Tuning a minibinder against a Streptomyces PqqD family chaperone

The target is a lasso peptide biosynthesis PqqD family chaperone from Streptomyces.

Target sequence: MRLAQSVSTLDTDDGTVLLHERDGKFYQLNATGSEVLSRLLAGERLPDVVSGIAERSGAVRETVHRDVTALIDRLRGAGLVAP

Starting minibinder: MSKREKARIILEAFKESGGNREKAFKKIEEIIEEMEDEEDREALILMLEKMKEGFNLLKKRFYFGILPLN

Modelled complex:
């Protein structure tokens, strides 16, 4: 997974800000969303990202997987990431 | 001023502030005060207000949040 061509990002104290430069759409991720994005962009596999978050948060892995998948679908639907 | 240009102002404010939210907001507020075009000012004010709300809402979420700001 990688950022779409025309997307700029900036890390903030509380997460990540993303600009889709072509249409001027602007998005904000919280800290956990920022972690998911960062780890997937670094080439980590989805199961490993999910496991790491579940261990750290104490959340049920299946719930984490569902929520991570939903985030990825939103990122794709907004045109922020590419396969 | 286009939507892209307005969003770029916000991104640059964060860059200049090292990602510090409060410093970035202050810089954006100063830019807004100096703008003469009423429509551009109102658009940036709305974007800034949505950003401030978004930071608060996303901070309270336990799991992953993504929020459009405009």
């Amino acid at each position: 997974m990688r950022l779409a061509q025309s997307v700029s990002t900036l890390d903030t104290d509380d997460g990540t800000v993303l600009l889709h430069e072509r249409d001027g759409k602007f998005y904000q991720l919280n800290a956990t969303g920022s972690e998911v994005l960062s780890r997937l962009l670094a080439g980590e596999r989805l199961p490993d990202v999910v496991s790491g978050i579940a261990e750290r948060s104490g959340a049920v892995r299946e719930t984490v997987h569902r929520d991570v998948t939903a985030l990825i679908d939103r990122l794709r639907g907004a045109g922020l990431v590419a396969p | 001023m286009s939507k892209r240009e307005k969003a770029r102002i916000i991104l640059e404010a964060f860059k200049e502030s090292g990602g510090n939210r409060e410093k970035a907001f202050k810089k954006i507020e100063e830019i807004i005060e100096e703008m003469e075009d009423e429509e551009d000012r109102e658009a940036l004010i709305l974007m800034l207000e949505k950003m401030k709300e978004g930071f608060n809402l996303l901070k309270k979420r336990f799991y992953f949040g993504i929020l459009p700001l405009n």

Every structure and every effect on binding described here comes from computation, with no experiment behind it.

The first design makes the binder substitutions R4N/R8E/N70R. R4 and R8, on the first helix, engage target E21 through a hydrogen bond and a salt bridge respectively, while N70 hydrogen-bonds to the target backbone at G24 and F26. The combination is predicted to be harmful and yields no reliable bound structure. Binder E8 may repel target E21, though any of the three could be responsible. The start remains the parent, the best design so far, on which each new one is built.

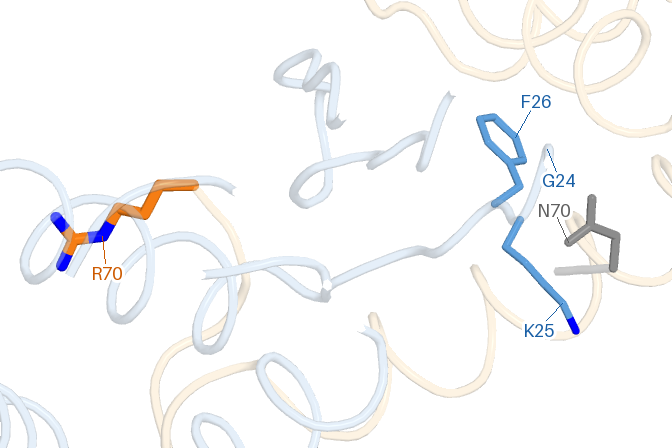
N70R is overlaid on the parent's pose near target G24, K25 and F26, with the old side chain gray, the new one orange and target residues blue. Here and below, any dashes link polar atoms that lie close in one sampled model; some don't hold up in repeat predictions, and the text doesn't count them.

Next comes K3S/I66N. K3 rests against target G24, and I66, on the binder's short strand, nestles among target Y27, L29, L71, R74 and L75. The result is a predicted loss, and the binder's placement becomes uncertain. A polar amide probably suits that largely greasy patch poorly.

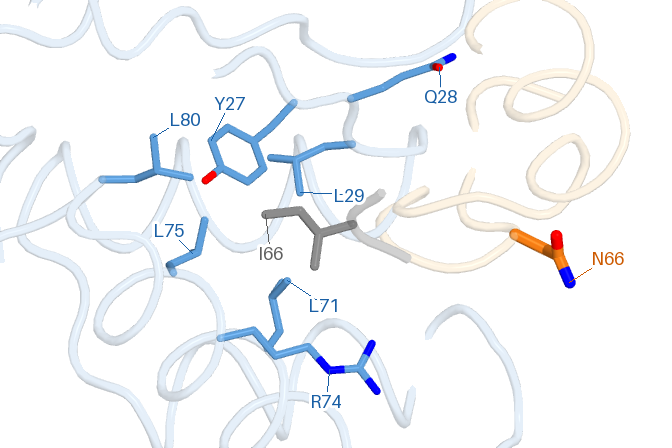
I66N is overlaid on the parent's pose among target Y27, L29, L71 and L75.

In G19Y/F55N/F64E, the loop glycine being replaced pairs its backbone with target D13. F55, on the third helix, touches target D14 and Q28, and loop residue F64 fills a target pocket lined by V36, I53, V68 and L71. The change is computed to be unfavorable, with no dependable complex to inspect. Burying a carboxylate next to target D67 is one plausible cost.

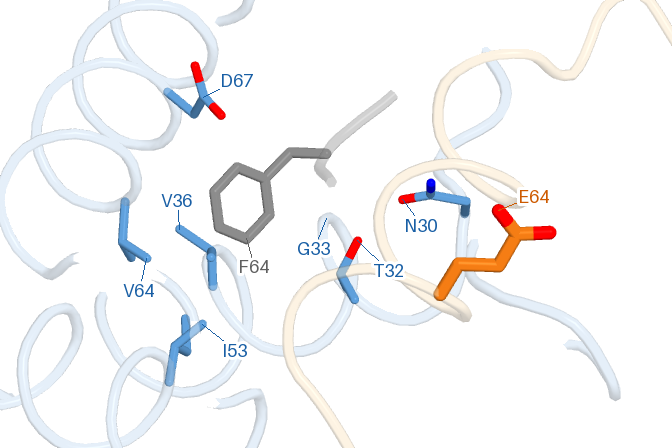
F64E is overlaid on the parent's pose beside target V36, I53 and D67.

F64Y/L67Q revisits that pocket and changes L67, whose backbone pairs with target Q28. It is predicted to be harmless but no improvement, so the parent stays. Y64 keeps most of the pocket contacts and Q67 keeps the pairing, which may be why little changes.

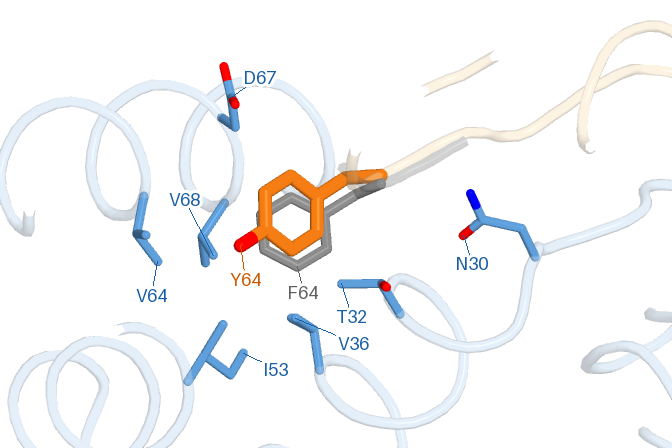
F64Y is shown with target T32, V36, I53 and V68.

L11F/F64P alters the pocket residue along with L11, which touches target L19 from the first helix. This brings a large predicted gain and becomes the parent. F11 spreads across the target's sheet, reaching S8, T9, L10, V17, L19 and F26, while P64 retains target T32, D67, V68 and L71. Broader hydrophobic burial and a loop stiffened by proline could both contribute.

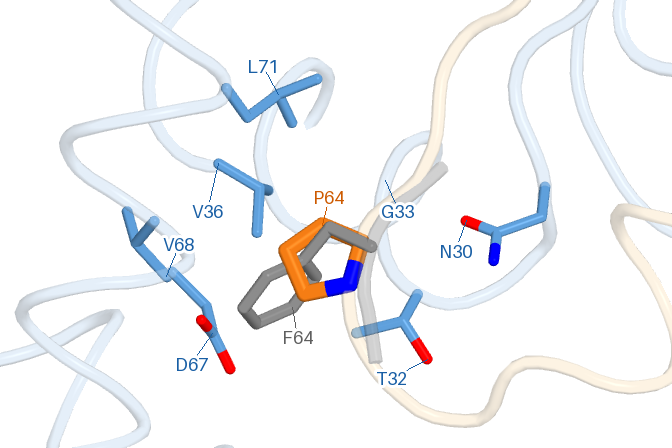
F64P is shown with target T32, D67, V68 and L71.

N20L/R61K changes two loop residues: N20 only grazes target D13, and R61 lies near the similarly charged target R74. The pair is predicted to be harmful and is dropped. L20 stays peripheral and K61 finds no lasting partner, so the contacts do not explain the loss.

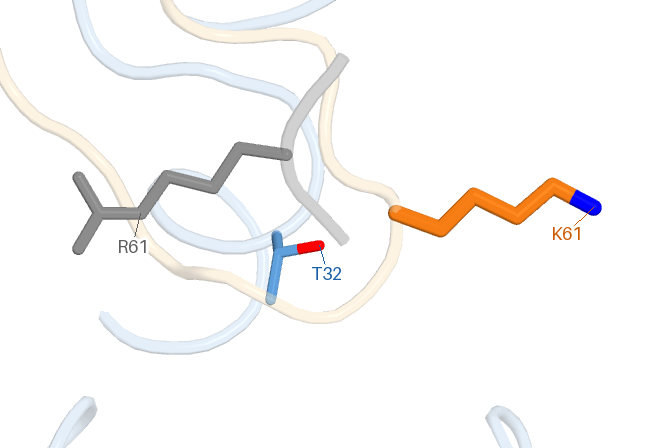
R61K is shown near target T32, with the parent overlaid on the new pose.

F14G/F55N/L67K replaces the rings that touch target T12 and Q28, plus the leucine paired with target Q28. A large predicted loss follows, without a trustworthy bound arrangement. Losing both rings probably strips away packing, and glycine may also loosen the first helix.

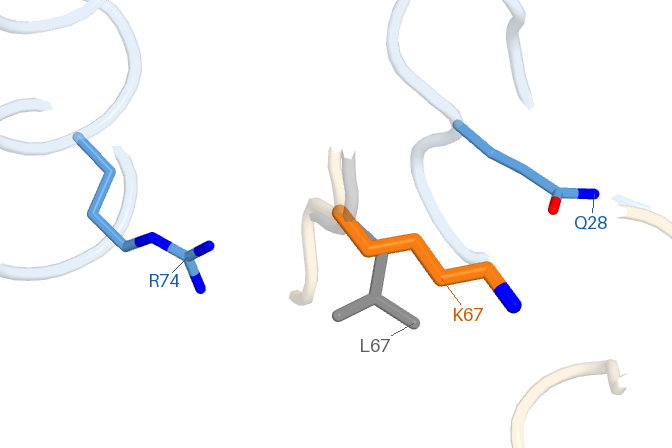
L67K is shown with target Q28 and R74.

F62S/G65S involves loop residues whose backbones hydrogen-bond to target T32 and N30, respectively. It is computed to be favorable, and both serines are carried forward. The same bonds persist, leaving no obvious explanation at the interface, although the serines might suit the loop's shape or its exposure to water.

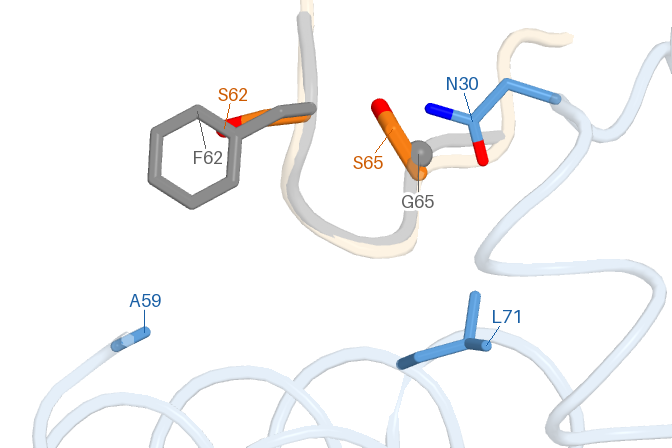
G65S and F62S are shown with target N30, A59 and L71.

The next design is Y63L/L67N. Y63 leans on target D67 and bonds through its backbone to target N30, while L67 pairs with target Q28. This is predicted to be very harmful. Both new residues keep those contacts, but binder P64 loses touch with target L71. The tyrosine may help seat the loop, though its effect is not isolated.

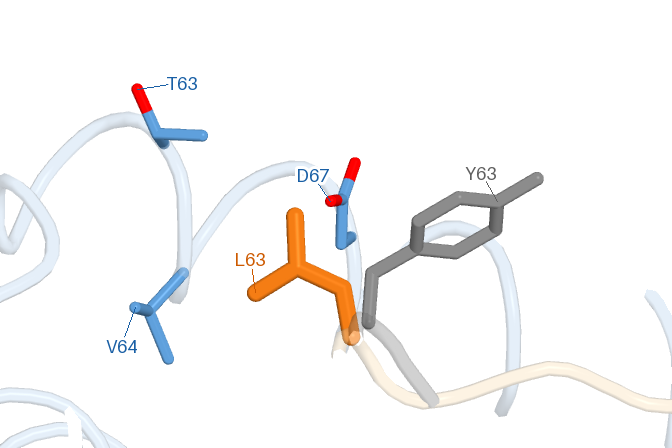
Y63L is shown with target T63, V64 and D67.

G19S/L58Q changes the glycine paired with target D13 and a third-helix leucine lying against target Q28 and N30. The predicted loss is large. S19 trades the backbone pairing for a side-chain bond to target D11, and Q58 bonds to the backbone of target Q28. These new hydrogen bonds apparently fail to repay the lost pairing or nonpolar packing.

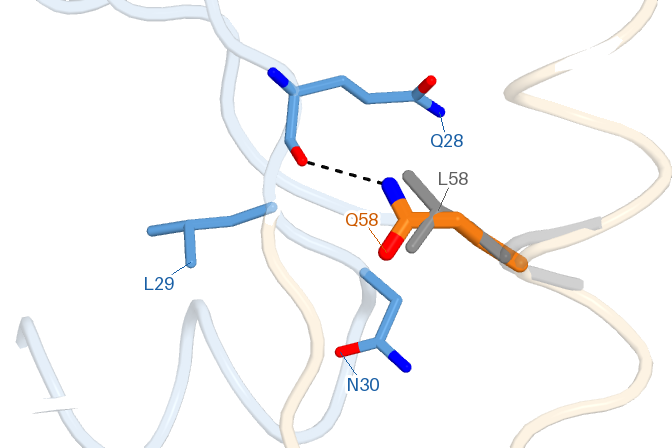
L58Q is shown with target Q28, L29 and N30.

K3D/P64Y replaces the lysine beside target G24 and the proline in the pocket. It is computed to be strongly unfavorable. Y64 reaches target I53 and bonds to target T32, but the first helix loosens its contact with target R22 and G24, and binder R61 loses its bond to target N30. Since tyrosine looked comparable to phenylalanine earlier, proline's shape may matter more than filling the pocket. Binder D3 could also be repelled by target D23.

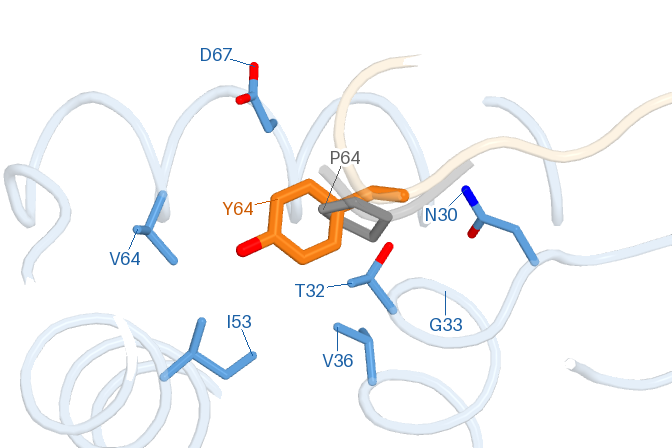
P64Y is shown with target T32, V36, I53 and D67.

Y63F/S65N removes the hydroxyl from the ring against target D67 and enlarges the serine whose backbone bonds to target N30. The outcome is a predicted loss, even though those contacts survive and N65 adds a hydrogen bond to target R74. The contacts give no clear cause.

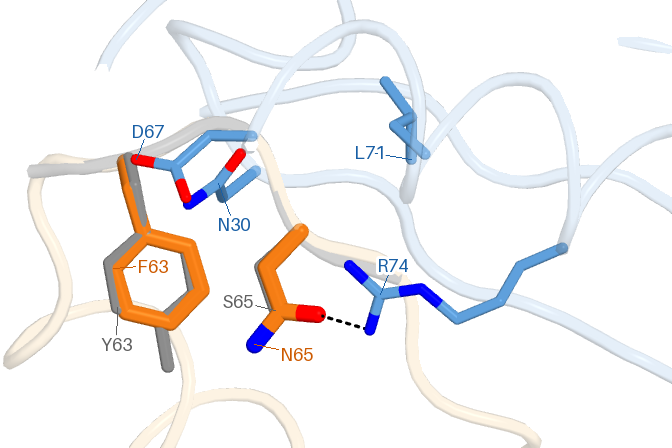
S65N and Y63F are shown with target N30, D67, L71 and R74.

L67N/P68Q/L69V rewrites the stretch running along the target strand, where the old residues meet target Q28, Y27 and F26 in turn. It is predicted to be very helpful and becomes the parent. The backbone pairing holds, N67 adds a side-chain hydrogen bond to target Q28, Q68 still touches target Y27, and V69 contacts target F26 and Q28. Valine's preference for extended backbones may help, as may relief from proline's constraints. L67N also appeared with Y63L, so suspicion for that loss shifts toward Y63L.

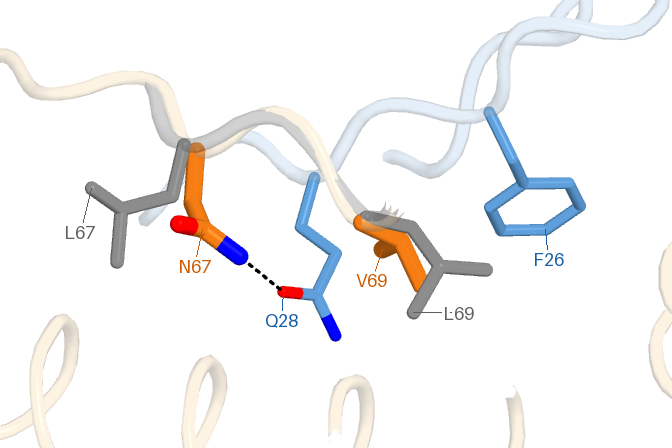
L69V and L67N are shown with target F26 and Q28.

R8S/Q68E changes the arginine bridging to target E21 and the glutamine against target Y27. The pair is computed to be neutral and is not kept. S8 gives up its salt bridge while E68 forms one with target K25, so the effects may cancel, or both may be small.

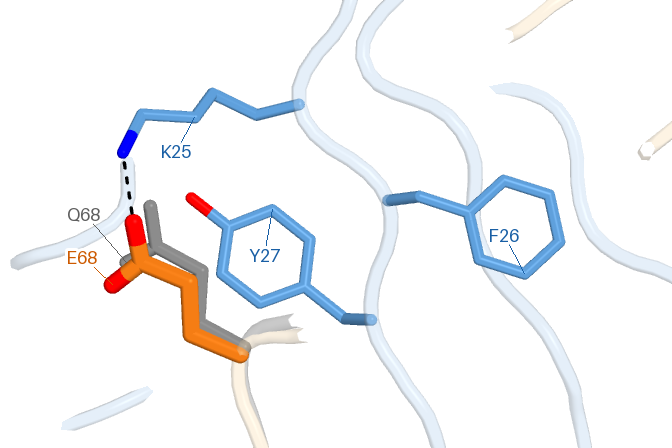
Q68E is shown with target K25, F26 and Y27.

R8K/L58M swaps the same arginine and the leucine against target Q28 and N30. Predicted binding is essentially unchanged, and the parent stands. K8 preserves the salt bridge and M58 the packing, probably because each retains the original chemical character.

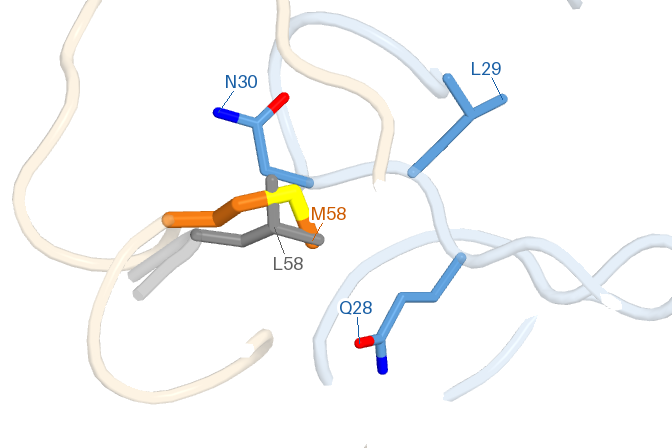
L58M is shown with target Q28, L29 and N30.

In F14R/N70E, the outgoing phenylalanine covers target T12, V17 and F26, and the asparagine bonds to the target backbone at G24 and F26. The design suffers a large predicted loss. R14 gains a salt bridge to target D14 but leaves target V17 and F26, while E70 has only a backbone bond to target F26. An exposed charge pair is likely a poor trade for hydrophobic cover, and the lost asparagine bonds may add to the cost.

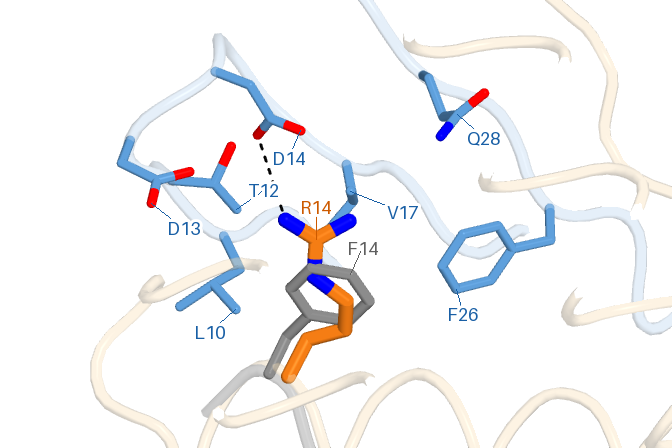
F14R is shown with target T12, D14, V17 and F26.

K3L/R4N replaces a lysine near the like-charged target K25 and an arginine lying along target R22, D23 and G24. It is predicted to be harmless, without a gain, and is not adopted. L3 touches target G24, and N4 bonds to the target backbone at E21, R22 and G24, suggesting that this end of the helix has more than one workable arrangement.

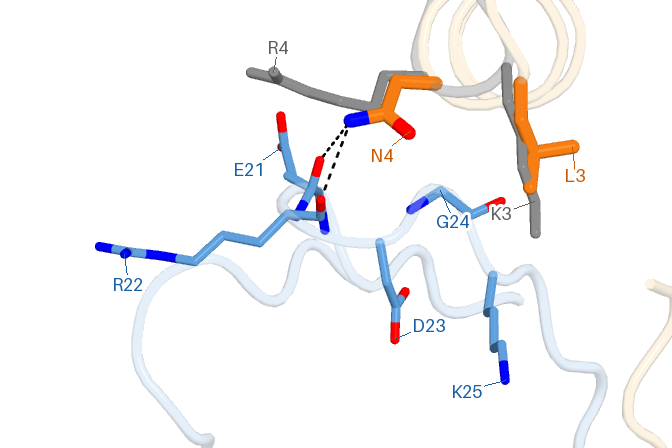
R4N and K3L are shown with target E21 through K25.

The best design overall carries L11F/F62S/F64P/G65S/L67N/P68Q/L69V, a large predicted gain over the start.

Final sequence: MSKREKARIIFEAFKESGGNREKAFKKIEEIIEEMEDEEDREALILMLEKMKEGFNLLKKRSYPSINQVN

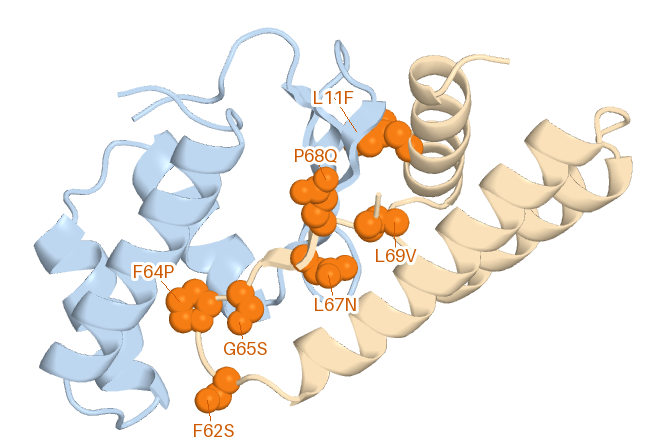
The whole final complex shows the target in pale blue and the binder in pale orange, with side chains that differ from the start as orange spheres.

The predictions favor a binder that covers the target's sheet, pairs with its strand and seats a loop against its helices, although the substitutions came in groups and individual roles remain inferences. On the sheet, they favor aromatic rings at binder positions 11 and 14, over the patch formed by target V17, L19 and F26. Along target F26 to Q28, they favor backbone pairing by the binder's N67, Q68 and V69 stretch, flanked by hydrophobic I66 and hydrogen-bonding N70. In the binder's loop, they favor Y63 and P64 between small serines at 62 and 65, with nonpolar F55 and leucine or methionine at 58 on the preceding helix.

Binder positions 3, 4 and 8 tolerate some variety, but designs with an acid at 3 or 8 are predicted to lose ground. The predictions also discourage replacing binder G19 or Y63, removing the ring at 14, placing polar side chains at 55, 58 or 66, and putting a charge at 64 or 70. An extra hydrogen bond or salt bridge is not expected to make up for lost hydrophobic packing or backbone pairing.